The target was a bacterial mRNA interferase.

Target sequence: MTDFKQRDIYWIDLEPTKGAETRKLRPCVIIQSDLVNVQSRTVIVAPLLLQHKPWPFAVNLEPTEKNGLDKDRHINLKQLRAVDISRIGKKQGRLENRYKDPIKAALMIIFDL

Starting antibody Fv, numbered sequentially along each chain: VH: QVQLVQSGAEVKKPGSSVKVSCKASGYTFTSGNIEWVRQAPGQGLEWMGIIFTVDGKTDYNQRFKGRVTITADESTSTAYMELSSLRSEDTAVYYCARSPPKGIGYYDLWGQGTLVTVSS VL: DIVMTQTPLSLSVTPGQPASISCRSSQSLVSDERNGLLHWYLQKPGQSPQLLIYEISKRASGVPDRFSGSGSGTDFTLKISRVEAEDVGVYYCMQSRYRSDTFGQGTKLEIK

Folding the sequences together gives this model.
Amino acid sequence: MTDFKQRDIYWIDLEPTKGAETRKLRPCVIIQSDLVNVQSRTVIVAPLLLQHKPWPFAVNLEPTEKNGLDKDRHINLKQLRAVDISRIGKKQGRLENRYKDPIKAALMIIFDL
Amino acid sequence: QVQLVQSGAEVKKPGSSVKVSCKASGYTFTSGNIEWVRQAPGQGLEWMGIIFTVDGKTDYNQRFKGRVTITADESTSTAYMELSSLRSEDTAVYYCARSPPKGIGYYDLWGQGTLVTVSS
Amino acid sequence: DIVMTQTPLSLSVTPGQPASISCRSSQSLVSDERNGLLHWYLQKPGQSPQLLIYEISKRASGVPDRFSGSGSGTDFTLKISRVEAEDVGVYYCMQSRYRSDTFGQGTKLEIK
Repeated sequence: MTDFKQRDIYWIDLEPTKGAETRKLRPCVIIQSDLVNVQSRTVIVAPLLLQHKPWPFAVNLEPTEKNGLDKDRHINLKQLRAVDISRIGKKQGRLENRYKDPIKAALMIIFDL
Repeated sequence: QVQLVQSGAEVKKPGSSVKVSCKASGYTFTSGNIEWVRQAPGQGLEWMGIIFTVDGKTDYNQRFKGRVTITADESTSTAYMELSSLRSEDTAVYYCARSPPKGIGYYDLWGQGTLVTVSS
Repeated sequence: DIVMTQTPLSLSVTPGQPASISCRSSQSLVSDERNGLLHWYLQKPGQSPQLLIYEISKRASGVPDRFSGSGSGTDFTLKISRVEAEDVGVYYCMQSRYRSDTFGQGTKLEIK
């Protein structure tokens, strides 16, 4: 079974569909700590939406070979969700370690911590 | 020149293992992923798996569950595919191919292929 | 796994005439964030496959403009406007949208 690590970026089916209906796969980053990934059928993810945003809680990303993105995006940490691992599709890449602190800062803002 | 060069043909007995190498040259190894695809004689193409060259993460076709291991050595720019518990049905040409690091991709560069023959 | 179905499986064409190959997927390949993740390869006799068309309609480097791809959703088409002797081989469609890449069965193109 593929091991899903913090800061991995996958295309994830965020909304179930029926039949030949188009599946809405979105690039998402694994947010949860690897320490909580024990015997879990779910992982906590945030979607990577297009374009940079000027908001203090937006974590803006530039495309790199490591993260595999093709366009400017931002991590939308207001849309954290737990997803069943069966929804996880193709790996896109891995988010650079330098984003750990910006993500922490954004979560502190979002949750007023 | 930009190329993928694979190891030579092999003849194997059922139950044994084979390890095929795929050496990249002419480009930065971590600027593309390596996919493995096989083709039985007179048959179509079957995807086996991928290795992400930046972090060594792999994913496999479930049909090979537990029999395929893909690895890479960045220092030699070489990927490897090992198939274990060989059966006569595993007789095929095995290809490595490069895909963009975007994780969603077409294969823009192919190795020359490695014939693996499994016979009793 | 996503099933890719090609028609026809074999095609015999007079040089200079057009050819058309259909590929149908069991689920939609169109991404609202990208063009559809449907690609075409040609395997000439005795050779490795080579990329012809990627993302439905984009020609790979060095591919003549007589090759074109189109389609959306689950239905895709490769067209050759004027078949030449060098076009002989087996054509494969492949999807890369879902976790496992899957190929069509192949369409063998021959010259009459």

All structures and binding outcomes here were predicted by computation, not measured.

The first candidate carried heavy-chain Lys102Asp, which was predicted to be inconsequential for binding. In CDR-H3, the lysine had rested against target Asp70 and hydrogen-bonded through its backbone to target Gln92. The aspartate instead met target Trp11 and formed a backbone hydrogen bond with target Leu25. Because the antibody docked differently, the tie did not show that the side chains were interchangeable. The starting design remained the running best.

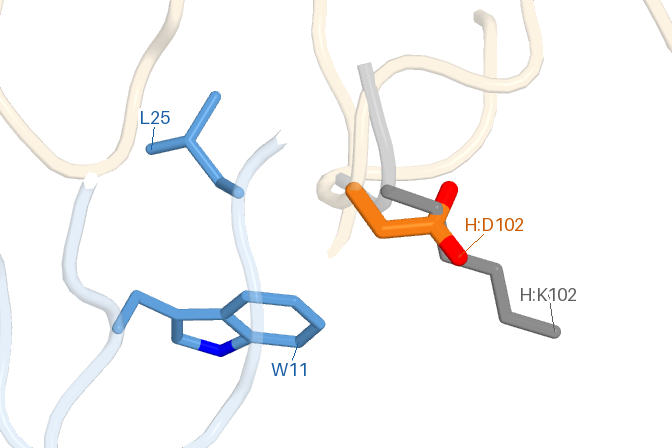
Heavy-chain Lys102Asp, with the old binder laid onto the new pose, the old side chain gray, the new one orange, and target Trp11 and Leu25 blue. These views use one predicted model apiece and draw its polar contacts as dashes; the text goes by what most predictions agree on, which may be fewer bonds.

Light-chain Leu37Phe, in CDR-L1, was expected to strengthen binding greatly. The leucine had made no lasting contact, whereas the phenylalanine lay against target Trp11 and Leu25. The larger aromatic side chain probably reached a hydrophobic patch that leucine could not. Among other shifts, heavy-chain Lys102 gained contact with target Pro63 and Thr64. This candidate became the running best.

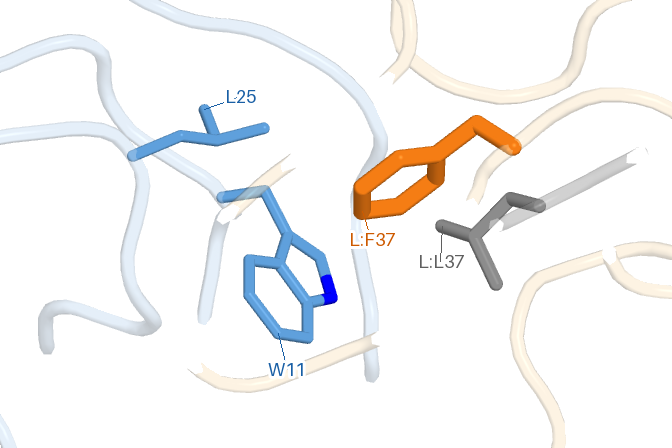
Light-chain Leu37Phe with target Trp11 and Leu25.

Upon light-chain Asn35Tyr, the complex was predicted to form about as readily as before. The CDR-L1 asparagine had lacked a consistent partner, while the tyrosine touched target Trp11 and Asp70 and hydrogen-bonded to the latter. Other contacts appeared too, although heavy-chain Pro101 lost its backbone hydrogen bond to target Gln92. The added contacts brought no clear advantage, and the running best was unchanged.

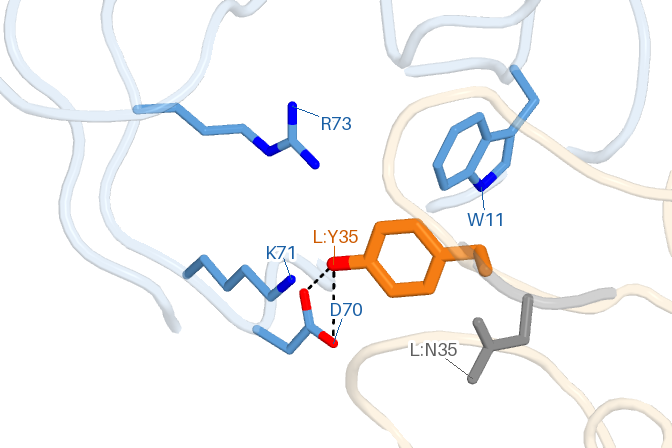
Light-chain Asn35Tyr with target Trp11, Asp70, Lys71 and Arg73.

Once light-chain Asp32Ser was made, the modeled interaction was about as strong as in the running best. Both residues lay against target Lys24, and the serine added hydrogen bonding to the backbone of target Leu25. However, neighboring light-chain Glu33 lost its salt bridge to target Arg26. The gain and loss may have canceled, and the substitution was not kept.

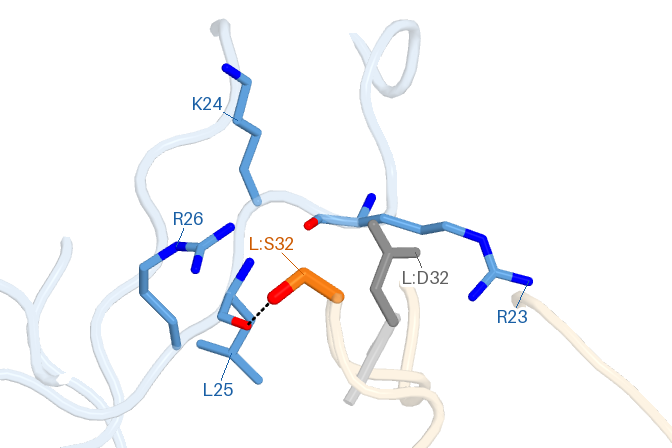
Light-chain Asp32Ser with target Arg23, Lys24, Leu25 and Arg26.

The predicted outcome of light-chain Ser31Lys was a large loss of binding. The small CDR-L1 serine had sat against target Leu25, but with lysine the antibody could not be placed reliably. A long, positive side chain may have been too bulky here, or repelled by target Lys24 and Arg26. Serine was retained.

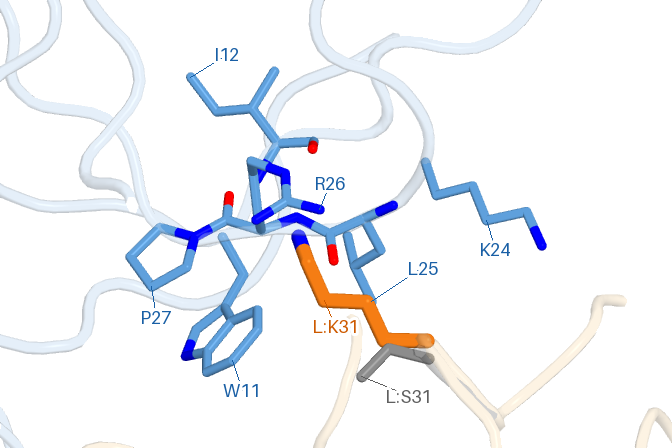
Light-chain Ser31Lys laid onto the earlier design's pose, with target Trp11, Lys24, Leu25 and Arg26.

After heavy-chain Gly103Tyr, the computed interface was much less stable. The CDR-H3 glycine had hydrogen-bonded through its backbone to target Gln92, whereas the tyrosine found no regular partner. Nearby, heavy-chain Pro101 lost its bond to target Gln92, and heavy-chain Lys102 lost contact with target Asp70. Glycine's small size and backbone freedom probably let the loop settle against the target, and the running best kept it.

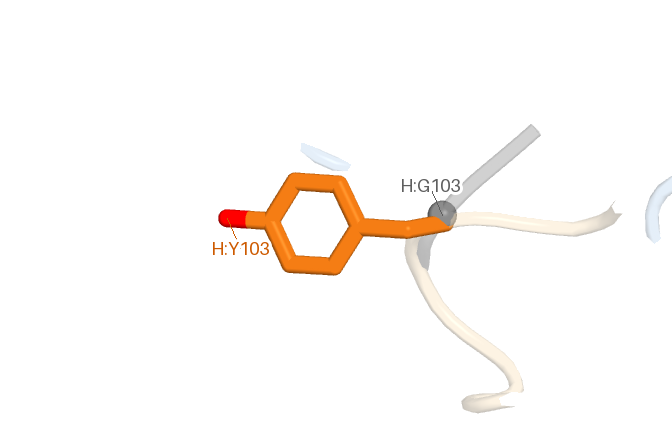
Heavy-chain Gly103Tyr, with no target residue near enough to be drawn.

Heavy-chain Thr30Ser and light-chain Glu33Pro together were predicted to be very harmful to binding. The CDR-H1 threonine had only grazed target Glu65, while the CDR-L1 glutamate had formed salt bridges with target Arg26 and Arg73 and touched target Leu50. The candidate gave no dependable model of the complex and was dropped. Proline, which removes the charge and restricts the backbone, seemed the likelier cause, but neither substitution was tested alone.

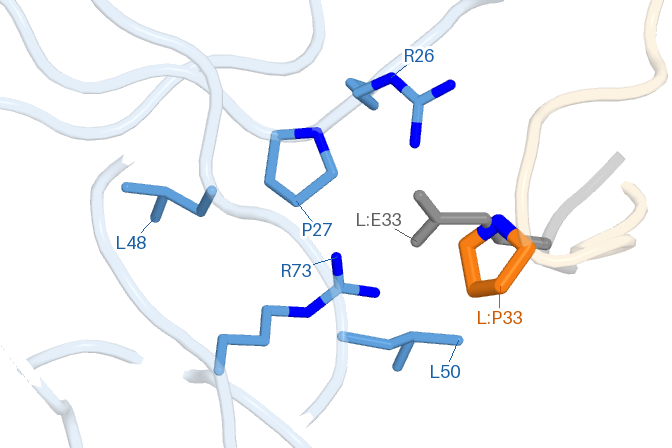
Light-chain Glu33Pro with target Arg26, Leu50 and Arg73.

Light-chain Arg97Tyr, in CDR-L3, was expected to weaken binding sharply. The tyrosine preserved the arginine's contact with target Leu25 and its backbone hydrogen bond with target Lys90, but lost the salt bridge to target Asp13. Backbone bonds from CDR-H3 to target Gln92 also disappeared. The position apparently needed positive charge as well as packing, and arginine stayed.

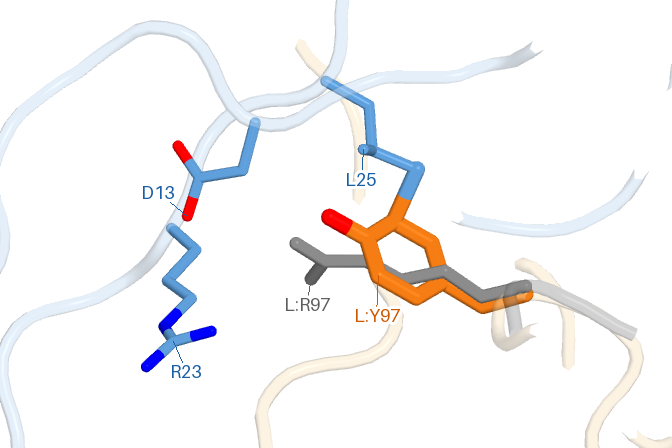
Light-chain Arg97Tyr with target Asp13, Arg23 and Leu25.

Upon heavy-chain Lys102Ser, the complex was predicted to form far less readily. The lysine had stretched along a target loop, touching Pro63, Thr64, Gly68, Leu69 and Asp70, and with serine no trustworthy arrangement emerged. Serine was probably too short to cover this surface. The similarly short aspartate had been tolerated, but in another pose and before light-chain Phe37 was present. Lysine was kept.

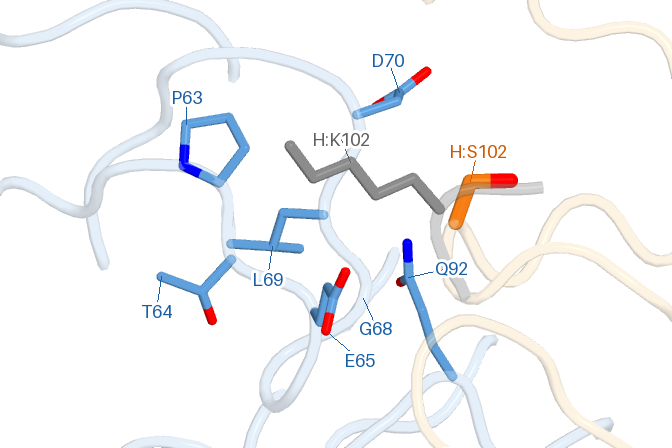
Heavy-chain Lys102Ser with target Pro63, Thr64, Gly68, Leu69 and Asp70.

Once light-chain Arg99Val was made, predicted binding was essentially preserved. The CDR-L3 arginine had leaned on target Phe4 and Gly89, whereas the valine only brushed target Gly89 and Lys90. Unlike light-chain Arg97, this arginine had no salt bridge to lose, which may explain the tolerance. The running best stood.

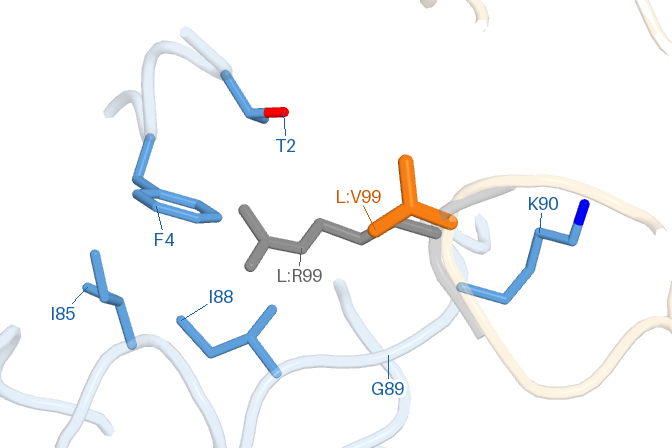
Light-chain Arg99Val with target Phe4, Ile88, Gly89 and Lys90.

The computed outcome of heavy-chain Pro101Leu with light-chain Arg34Lys was a severe loss of binding. The proline had touched target Glu65 and bonded through its backbone to target Gln92, while the arginine had lain against target Trp11 and paired with target Asp70. No reliable complex was obtained. Leucine may have loosened CDR-H3, or lysine may have replaced the flat guanidinium group poorly, but the effects could not be separated. Neither substitution was kept.

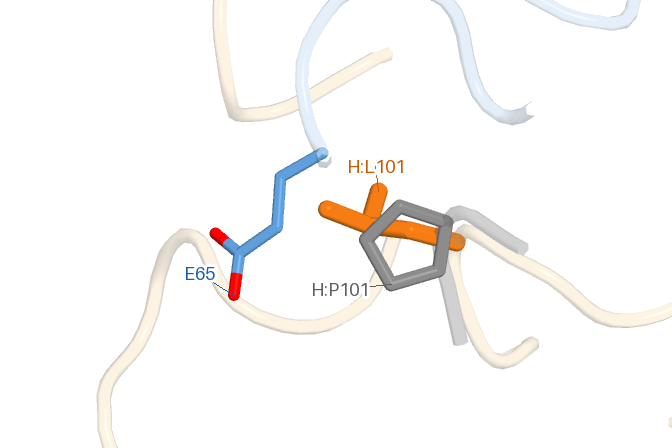
Heavy-chain Pro101Leu with target Glu65.

After heavy-chain Lys57Asp and light-chain Asn35Tyr, the modeled interface was more stable. The CDR-H2 lysine had sat near the likewise positive target Arg94. The aspartate instead formed a salt bridge with target Lys91, although it lay close to the negative target Asp8. The tyrosine again engaged target Trp11 and Asp70, and heavy-chain Glu35 and Asp55 gained salt bridges to target Lys90 and Lys66, respectively. Since the tyrosine alone had made little difference, the charge reversal probably supplied the gain, by itself or in cooperation with it. Both substitutions entered the running best.

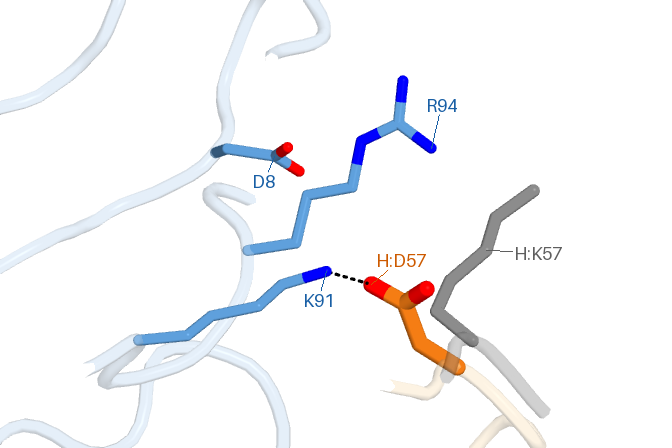
Heavy-chain Lys57Asp with target Asp8, Lys91 and Arg94.

Light-chain Tyr98Gly was predicted to be beneficial for binding. The CDR-L3 tyrosine had made only glancing contact with target Gly89 and Lys90, whereas the glycine formed a backbone-to-backbone hydrogen bond with that lysine. Light-chain Asp32 also gained a salt bridge to target Lys24. Removing a poorly used ring may have let the backbones approach more closely. This candidate became the running best.

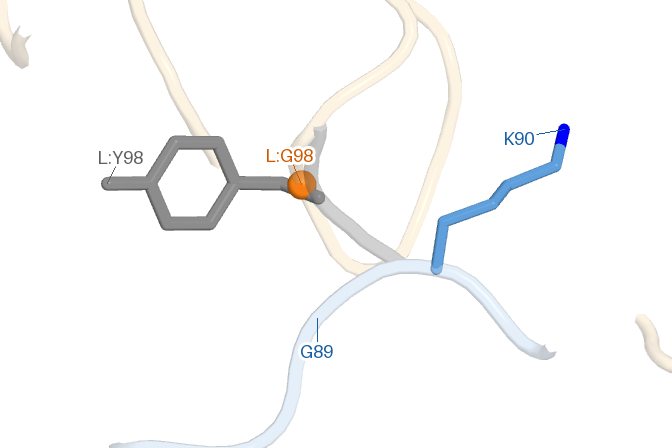
Light-chain Tyr98Gly with target Gly89 and Lys90.

Heavy-chain Phe52Pro combined with heavy-chain Gly103Lys was expected to weaken binding. The CDR-H2 phenylalanine had covered target Lys91, Gln92 and Gly93, and the proline maintained none of these contacts. The lysine kept the glycine's backbone bond to target Gln92 but lost the one to target Gly68. The salt bridges from heavy-chain Glu35 and Asp55 also broke. Either substitution could have been responsible, and both were discarded.

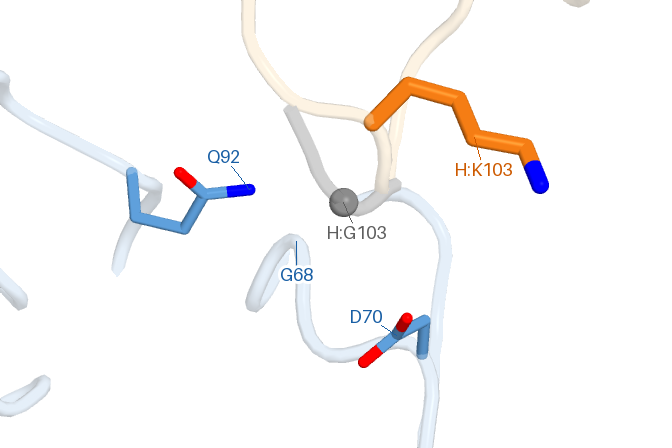
Heavy-chain Gly103Lys with target Gly68, Asp70 and Gln92.

The best design overall carried heavy-chain Lys57Asp and light-chain Asn35Tyr, Leu37Phe and Tyr98Gly. Its interface was modeled with confidence, and it was predicted to bind far better than the starting design.

Final sequence: VH: QVQLVQSGAEVKKPGSSVKVSCKASGYTFTSGNIEWVRQAPGQGLEWMGIIFTVDGDTDYNQRFKGRVTITADESTSTAYMELSSLRSEDTAVYYCARSPPKGIGYYDLWGQGTLVTVSS VL: DIVMTQTPLSLSVTPGQPASISCRSSQSLVSDERYGFLHWYLQKPGQSPQLLIYEISKRASGVPDRFSGSGSGTDFTLKISRVEAEDVGVYYCMQSRGRSDTFGQGTKLEIK

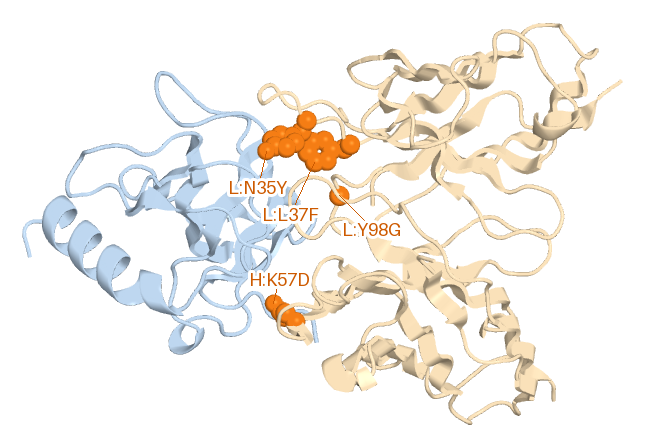
The whole final complex, with the target pale blue, the binder pale orange, and the side chains that differ from the start as orange spheres.

For this target, the predictions favored an aromatic ring at light-chain position 37 against target Trp11 and Leu25. They also favored complementary charges: light-chain Arg97 at target Asp13 and, on the less direct evidence of paired substitutions, heavy-chain Asp57 at target Lys91 and light-chain Glu33 at target Arg26 and Arg73. In this pose, a long lysine suited heavy-chain position 102, while glycine suited heavy-chain position 103 and light-chain position 98, where the backbone made the hydrogen bonds. The predictions disfavored bulky replacements for light-chain Ser31 and heavy-chain Gly103, as well as the paired changes that removed heavy-chain Phe52 or heavy-chain Pro101 and light-chain Arg34.